# Substitutions in a minibinder against a Trichostrongylidae 3-hydroxyacyl-CoA dehydrogenase

The target is a 3-hydroxyacyl-CoA dehydrogenase NAD binding domain protein from Trichostrongylidae, possibly just one domain of it: MRQLTLCADVPSAVCNAVYIIEAVVEKKEVKEAIFTEAQNHCPPNALLITNTSSIRLVDLLPSMRDHARFAGLHFFNPVPVMKLVEVVSTPETSNETHQKLVDFCKSLGKQPVSCKVC

The starting binder has 67 residues: MKVEITIRKGNDVEVIRIDDDKDDNEEFANFFFSFLEMIEKLKNADMIMKMEAGDLKVVIIGRGKEQ

Predicted structure:
């Protein structure tokens, strides 16, 4: 059963989420605000994922309650056709989080490559 | 599956059409990535899409372009 819902607000969208992908404007402060709001309403086991291409993931860590479940997914344009996707880990991203994201990308027909940043 | 999404923000209107005849996980993937691409095109959007397929519960919090 597949459902697609355009949500009016972050709390109602994330309350049952497994993967939360942030794809807002490339401004650190805006991303931090979004992650803070999402974390106040998401399940404790949800993965928090940024789609940033320009902000260091380590600079977003202070806004994360659980550093082990934070990571990045970097998609290459044109996103629907490019097979390559980077699964980006910080030093604190758990192996479980990393592997879940690799498996997620493969299930969507992408070819994930691992990238570790400081 | 054929999906059309119309987004209206003030006088700005964007229409996204996804025409996918497949009945498997490729259908979900095609929609997921088409939505990500569309989000990058939208002005000043706080778009939030929840996509559910069994245990797969994905939320995308979209980007807006400020003027």
């Amino acid at each position: 059963m597949r459902q697609l819902t355009l949500c009016a607000d972050v709390p109602s969208a994330v309350c049952n989420a497994v993967y939360i992908i942030e794809a807002v404007v490339e401004k650190k402060e805006v991303k931090e605000a979004i992650f803070t709001e999402a974390q106040n309403h998401c399940p404790p086991n949800a993965l928090l994922i940024t789609n940033t291409s320009s902000i260091r993931l380590v600079d977003l860590l202070p806004s994360m309650r659980d550093h082990a479940r934070f990571a990045g997914l970097h998609f290459f344009n044109p996103v629907p056709v490019m097979k390559l996707v980077e699964v980006v880990s910080t030093p604190e991203t758990s192996n479980e989080t990393h592997q879940k994201l690799v498996d997620f990308c493969k299930s969507l027909g992408k070819q994930p490559v691992s990238c570790k940043v400081c | 599956m054929k999906v059309e999404i119309t987004i209206r923000k003030g006088n700005d209107v964007e229409v996204i059409r996804i025409d996918d005849d497949k009945d498997d996980n490729e259908e979900f993937a095609n929609f997921f990535f088409s939505f990500l691409e569309m989000i990058e095109k939208l002005k000043n959007a706080d778009m939030i899409m929840k996509m559910e397929a069994g245990d797969l519960k994905v939320v995308i919090i979209g980007r807006g372009k400020e003027q």

The site centers on a target strand running from Tyr19 to Ala23. The binder's fourth strand pairs with it, backbone to backbone, while its third strand follows the target's N-terminal segment. The binder's helix covers a largely hydrophobic patch formed by target Phe75, Val79, Pro80, Phe104 and Leu108.

All structures and binding effects here are computed, and none has been tested experimentally. Each mutant is built on the best design so far, the baseline, and compared with it. Substitutions always refer to the binder.

## 1. Ile60Pro/Arg63Asn

Predicted engagement of the target by this mutant falls sharply. Both positions lie in the fourth strand, where Ile60 grazes target Ile21, and Arg63 makes a backbone hydrogen bond to target Ala23 and leans on Val25. The mutant cannot be placed reliably on the target. Proline lacks an amide hydrogen and fits poorly within a sheet, so it is the natural suspect, although the asparagine could contribute.

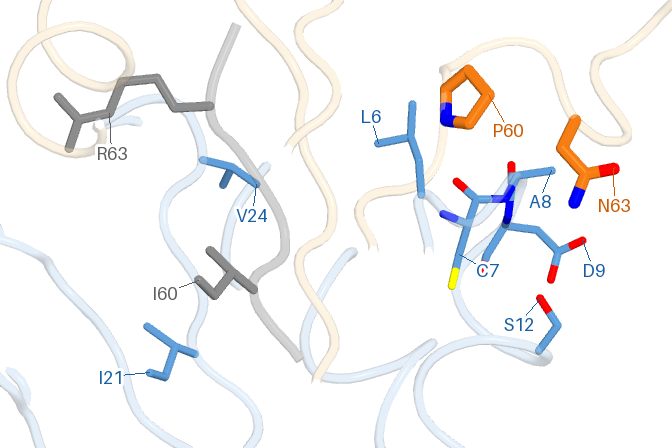
Ile60Pro and Arg63Asn, laid onto the earlier pose near target Asp9, Ile21 and Val24, with old side chains gray, new ones orange and target residues blue. In every panel, a dashed line is a polar contact in that particular model; the discussion ignores those that don't recur across predictions.

## 2. Phe31Tyr/Lys57Glu

According to the prediction, this mutant binds about as well as the baseline, which stays in place. In the helix, tyrosine keeps the phenylalanine's contact with target Leu4. In the fourth strand, Glu57 trades side-chain contact with target Val18 for Asn16 but preserves the backbone bonds to Val18 and Tyr19. Since the charge is reversed, the backbone probably matters most here. A new salt bridge from binder Arg63 to target Glu37 brings no net gain.

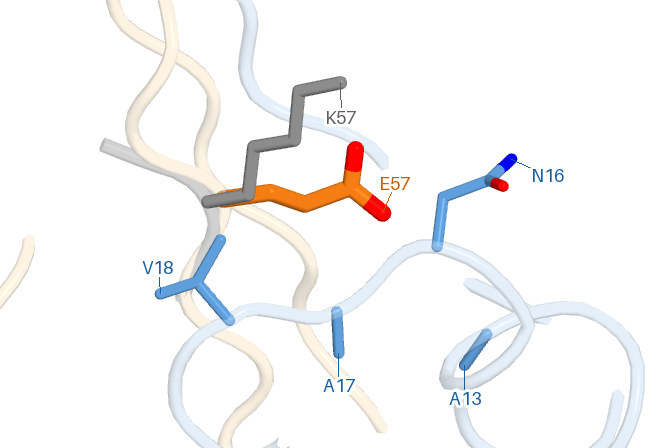
Lys57Glu beside target Asn16, Ala17 and Val18.

## 3. Glu52Pro/Ile61Val

The short version for this pair: likely much worse binding. Glu52, in the third strand, is backbone-bonded to target Gln3. Ile61, in the fourth, pairs with target Ile21 and Ala23 while its side chain reaches Val10 and Ile34. No dependable arrangement emerges for the mutant. Proline could disrupt the first pairing, and valine, a carbon shorter, could leave a hydrophobic gap.

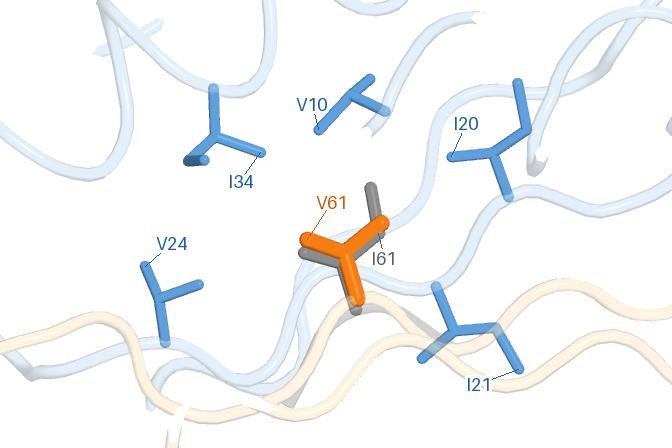
Ile61Val among target Val10, Ile21 and Ile34.

## 4. Phe28Val

Modeled engagement weakens with Phe28Val. The helical phenylalanine rests against target Leu108, and with valine the binder's position becomes uncertain. This is a single substitution, so the loss belongs to position 28. Valine offers less hydrophobic surface and, being β-branched, is less comfortable in a helix. Either could explain it.

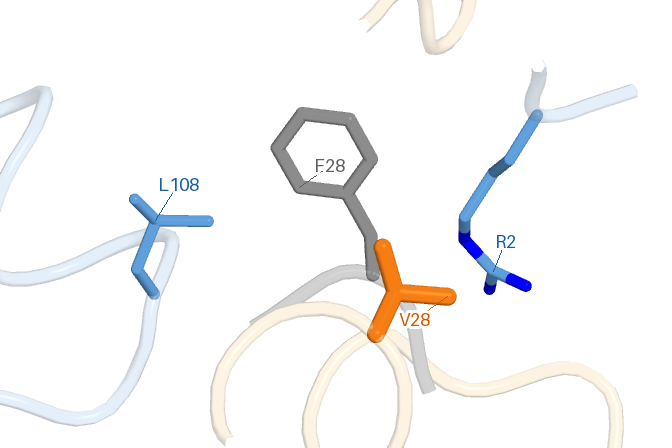
Phe28Val near target Arg2 and Leu108.

## 5. Asn25Gly/Val59Trp

This mutant is predicted to bind far worse than the baseline. Asn25, in the helix, only brushes target Ser107. Val59 sits in the middle of the paired strand, bonded to target Tyr19 and Ile21, with its side chain tucked against Ala13, Val14 and Ala17. The mutant has no convincing docked structure. An indole is probably too large for that space, though glycine may also loosen the helix.

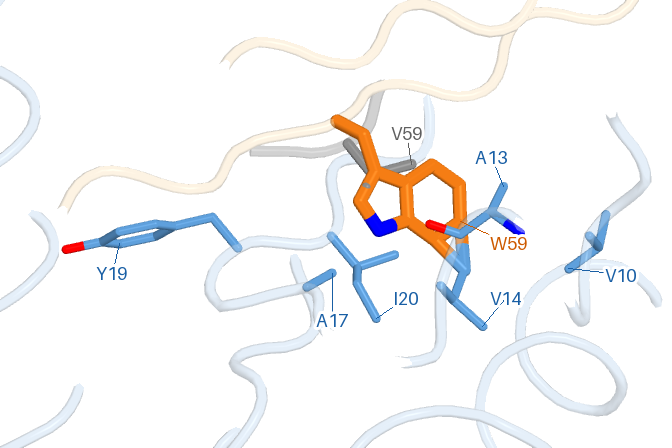
Val59Trp against target Ala13, Val14, Ala17 and Tyr19.

## 6. Ala29Phe/Ile61Trp

For these two substitutions, expect worse binding. The helical Ala29 meets target Leu108, and Ile61 lies against target Val10 and Ile34. Both become aromatic, and the modeled complex is no longer trustworthy. Crowding is plausible at either site, since each already touches the target with a smaller side chain.

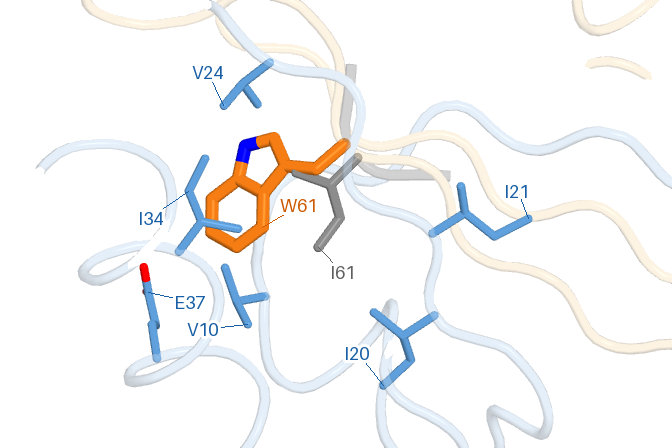
Ile61Trp among target Val10, Val24 and Ile34.

## 7. Ile48Phe/Met49Tyr

Computed engagement drops steeply for this mutant. In the third strand, Ile48 is backbone-bonded to target Cys7 and also touches Asp9 and Val10, while Met49 lies along target Leu4, Thr5 and Leu6. With the rings in place, the binder finds no clear seat. Rigid, bulky side chains may hold this strand away from the target's N-terminal segment, but their separate effects are unknown.

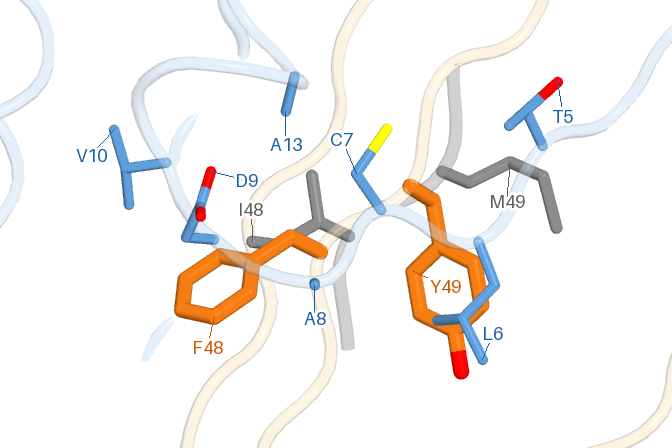
Ile48Phe and Met49Tyr along target residues Thr5 to Val10.

## 8. Ile48Leu/Ile61Val

The prediction puts this mutant far below the baseline. The two isoleucines, on the third and fourth strands, both touch target Val10, and replacing them leaves the binding mode unresolved. These look like conservative substitutions, but leucine moves the branch point and valine removes a carbon, so the fit around that target residue may depend on exact shape. Ile61Val also appears in mutant 3, which raises suspicion without isolating it.

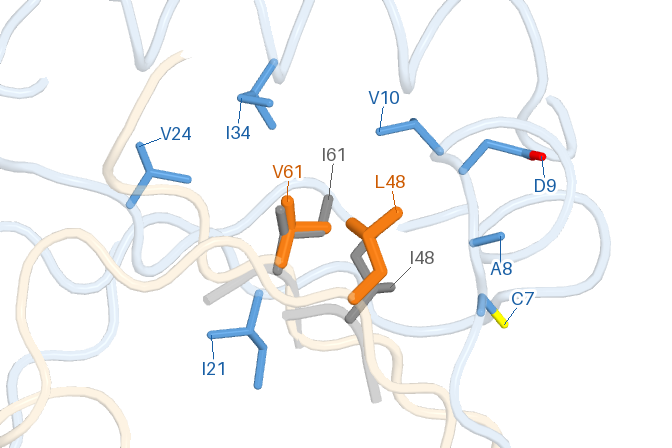
Ile48Leu and Ile61Val around target Cys7, Val10 and Ile34.

## 9. Ala53Phe/Arg63Phe

In short, binding is likely unchanged, and the baseline stands. In the third strand, Phe53 keeps the alanine's contact with target Arg2 and adds Leu4. In the fourth, Phe63 lies against target Val24 and Ile34, giving up the arginine's backbone bond to Ala23 and its contact with Val25. There is apparently room for rings here, and the added hydrophobic contact may simply offset what is lost.

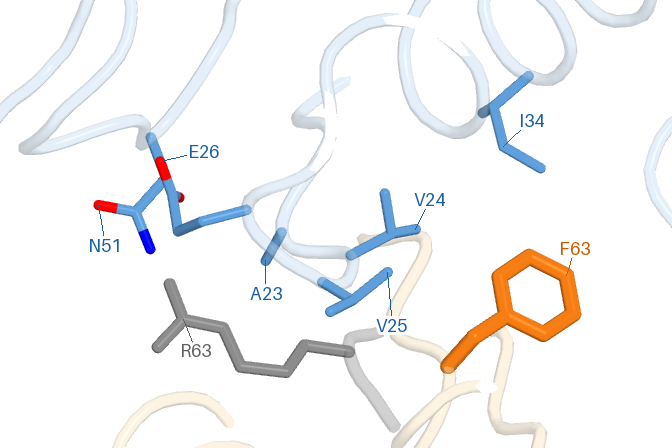
Arg63Phe near target Ala23, Val24, Val25 and Ile34.

## 10. Met49Ile/Val58Met

Engagement by this mutant is predicted to wane. Met49 in the third strand covers target Leu4 to Leu6, and Val58 in the fourth touches target Tyr19 and Phe104. The mutant's placement is too uncertain to read new contacts from. Both positions remain hydrophobic, so shape is the likelier problem: one gains a β-branch, and the other exchanges a compact strand former for a long, flexible chain.

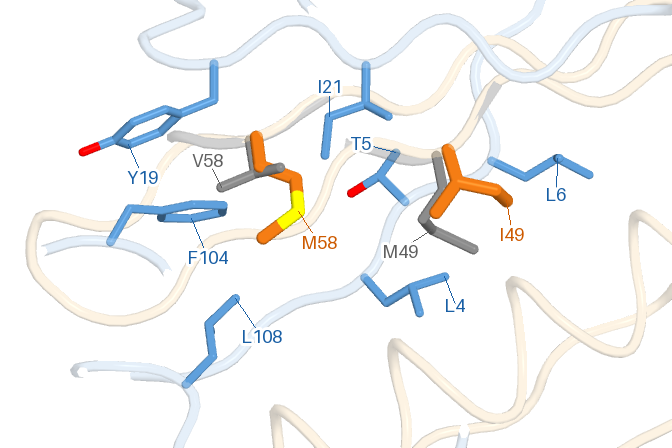
Met49Ile and Val58Met with target Leu4, Leu6, Tyr19 and Phe104.

## 11. Asp46Glu/Ile60Val

According to the prediction, this mutant binds far better and becomes the baseline. Position 46, in the third strand, makes no lasting target contact with either acid. In the fourth strand, Val60 sits properly against target Ile21, which the larger isoleucine only grazed.

The binder also repositions. Its Phe32 gains target Phe75 and its Lys50 reaches target Ala13, while its Asp24 loses the bond to target Arg2 and its Ile48 lets go of target Cys7. Valine may let the sheet settle more closely while retaining the strand geometry that proline would disturb, but the two substitutions share the credit.

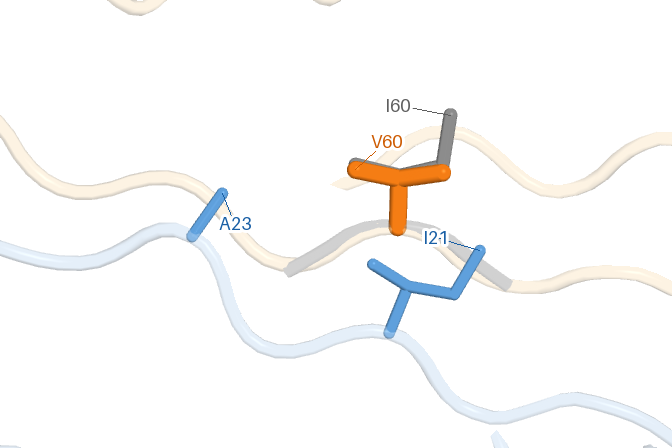
Ile60Val beside target Ile21 and Ala23.

## 12. Arg63Gln

The short version for Arg63Gln: likely better binding, so it is carried forward. In the repositioned baseline, Arg63 touches only target Val24. Glutamine keeps that contact and recovers both Val25 and the backbone bond to Ala23, while binder Ile48 gains target Ala13. A neutral side chain of moderate length seems to help this end of the strand stay paired. The asparagine in mutant 1 came with a proline, so it makes no fair comparison.

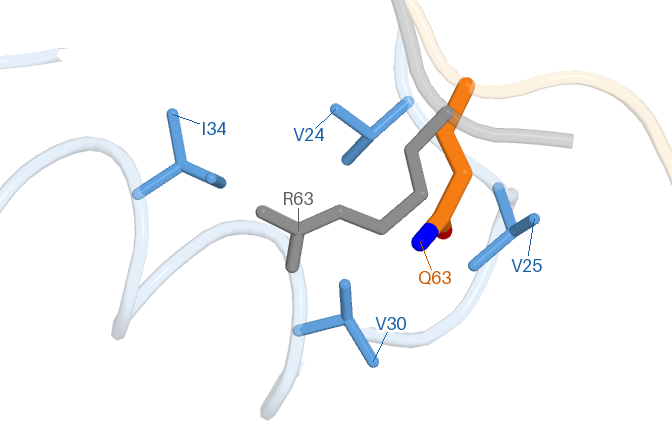
Arg63Gln near target Val24, Val25, Val30 and Ile34.

## 13. Phe31Ile/Asn44Gly

Modeled engagement strengthens, and this mutant becomes the baseline. By now Phe31 in the helix has no persistent contact with the target, nor does Asn44 in a loop, and the same holds for their replacements. The contacts therefore do not explain the gain. Glycine might ease a turn, or isoleucine might fit better within the binder, but both ideas are conjecture.

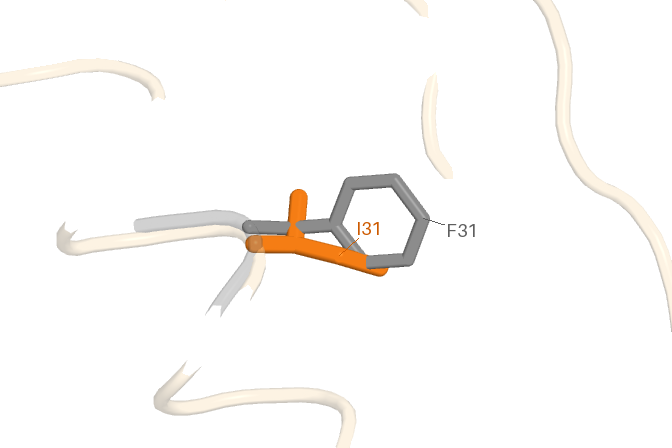
Phe31Ile, with no target residue near enough to draw.

## 14. Leu56Met/Lys57Arg

This mutant is predicted to bind much like the baseline and is not kept. In the fourth strand, Met56 retains the leucine's contact with target Phe104 but loses Tyr19. Arg57 preserves the backbone bonds to target Val18 and Tyr19 and adds contact with Asn16. Binder Glu46 also picks up a hydrogen bond to target Thr5. With the strand pairing intact, these small exchanges appear to matter little.

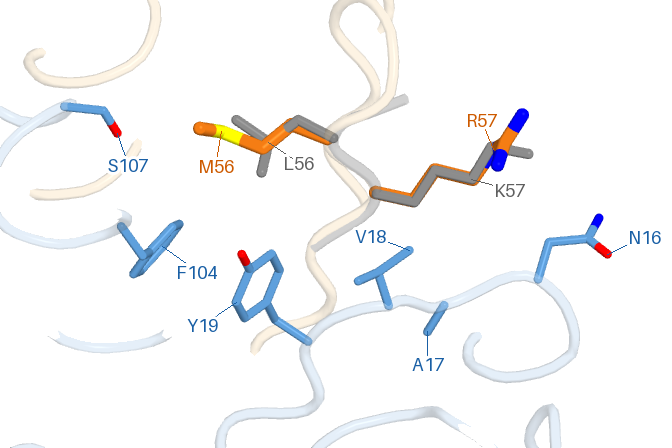
Leu56Met and Lys57Arg near target Asn16, Val18, Tyr19 and Phe104.

## 15. Ile39Val/Lys57Arg

For this pair, expect no real change. Position 39 in the helix only skims target Ala23 with either side chain. Arg57 keeps the strand pairing and now also hydrogen-bonds to the backbone of target Asn16. That bond earns nothing evident, perhaps because water competes for it. Lysine, glutamate and arginine have all held the same backbone register here.

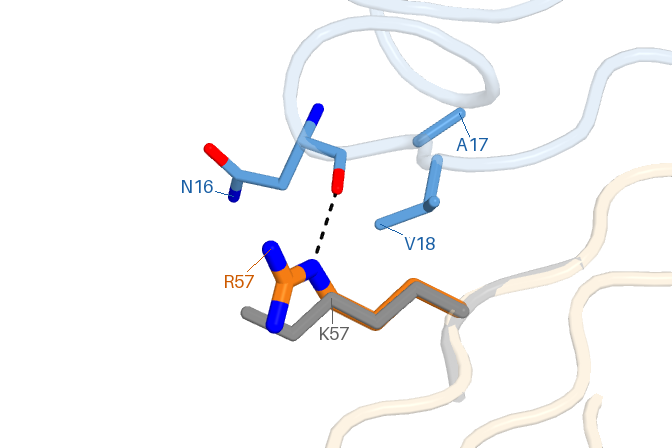
Lys57Arg beside target Asn16, Ala17 and Val18.

## 16. Ile39Val

Computed engagement holds steady with Ile39Val alone, so the baseline keeps isoleucine. Both residues remain at the edge of contact with target Ala23, and the missing carbon presumably buried little against the target. This also suggests that mutant 15 conceals no large opposing effects.

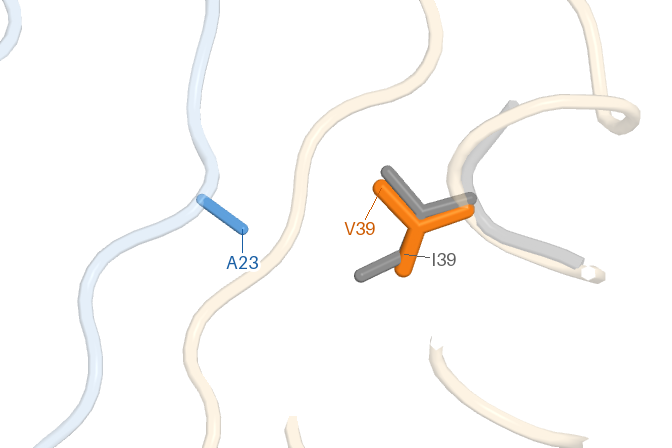
Ile39Val near target Ala23.

## 17. Ile39Val/Glu46Ser

The prediction does not separate this mutant from the baseline, which is retained. Val39 again just skims target Ala23. In the current baseline, Glu46 has come to lie against target Leu6 and hydrogen-bonds to its backbone. Serine keeps the contact but loses the bond. As Ile39Val is neutral alone, that bond, and the negative charge, seem dispensable.

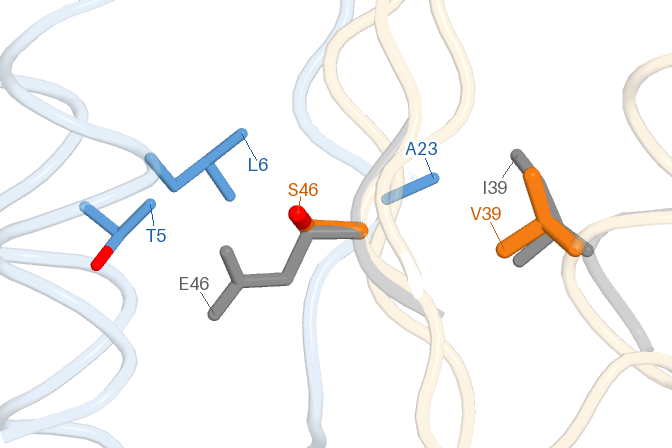
Ile39Val and Glu46Ser with target Thr5, Leu6 and Ala23.

## 18. Arg8Asn

The short version for Arg8Asn: likely much worse binding. In the baseline, Arg8 reaches from the binder's first strand to lie against target Asp9 and form a salt bridge. Asparagine, short and neutral, makes no sustained contact, and the binder moves. Its Glu46 and Ile48 leave target Leu6, and Ile48 also loses Ala13. Binder Asp24 forms a salt bridge with target Arg2 and Ile48 pairs again with target Cys7, recalling the starting arrangement, but these do not compensate. The arginine probably helps hold the more favorable orientation.

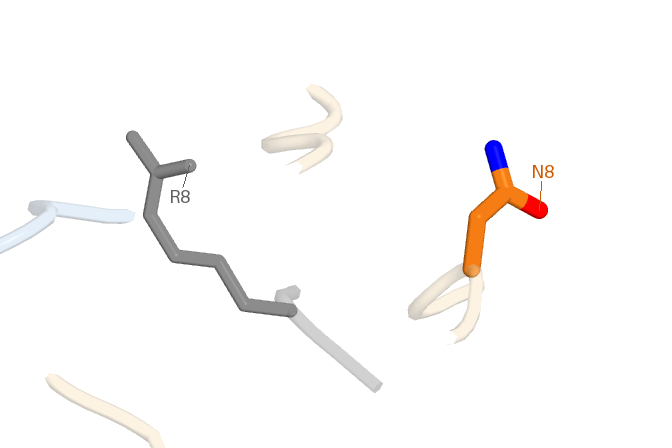
Arg8Asn, with the old binder laid onto the new pose and no target residue near enough to draw.

## 19. Leu56Met

Predicted engagement is essentially unchanged by Leu56Met, and leucine stays. As in mutant 14, methionine keeps target Phe104 and gives up Tyr19. A hydrophobic side chain that reaches the phenylalanine seems sufficient at this end of the strand.

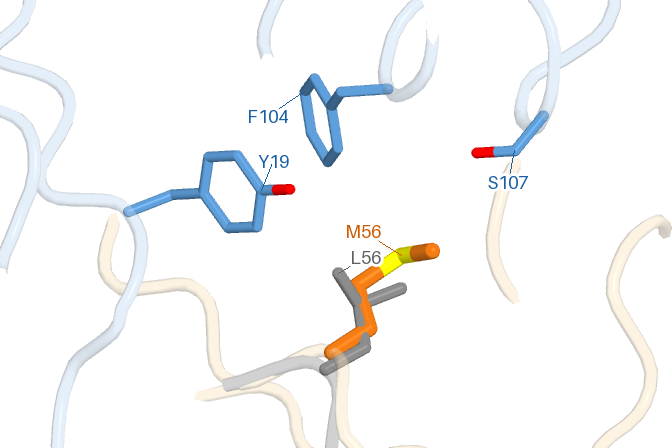
Leu56Met near target Tyr19, Phe104 and Ser107.

## What the target wants from a binder

The best design is mutant 13, carrying Phe31Ile/Asn44Gly/Asp46Glu/Ile60Val/Arg63Gln. Its interface is modeled with confidence, and it is predicted to bind far better than the starting design.

Its sequence is: MKVEITIRKGNDVEVIRIDDDKDDNEEFANIFFSFLEMIEKLKGAEMIMKMEAGDLKVVVIGQGKEQ

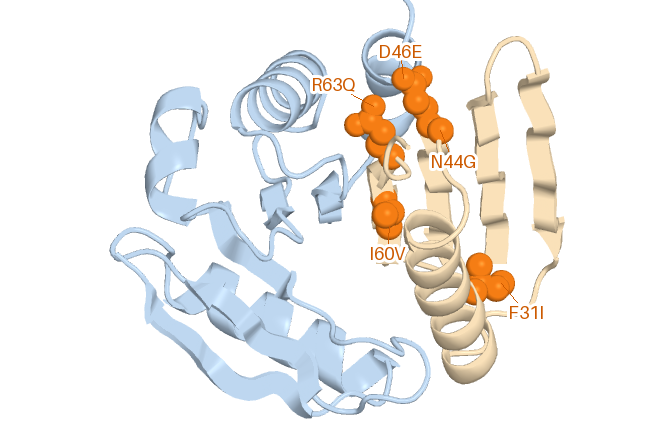
The whole final complex, with the target pale blue, the binder pale orange and side chains that differ from the start as orange spheres.

The predictions favor a binder strand paired with target Val18 to Ala23, carrying compact, β-branched side chains. Binder Val58 faces target Tyr19 and Phe104, Val59 fits against Ala13, Val14 and Ala17, Val60 meets Ile21, and Ile61 reaches Leu6, Val10 and Ile34. Binder Ile48 covers target Leu6, Val10 and Ala13 from the adjacent strand. Glutamine is preferred to arginine at binder position 63, where it also hydrogen-bonds to the backbone of target Val25.

On the helix, the models favor keeping binder Phe28 against target Leu108. Binder Phe32, Phe33 and Leu36 cover the patch around target Phe75, though they were never varied. The best-supported polar contact is the salt bridge from binder Arg8 to target Asp9. Binder positions 39, 46, 56 and 57 tolerate the alternatives tried.

The predictions argue against shortening and neutralizing Arg8 or putting valine at 28. They also disfavor proline in the binder's interface strands, large rings at 29, 48, 49, 59 and 61, and even modest reshaping at 48, 49, 58 and 61, although these warnings all come from paired substitutions and none can be pinned on one residue.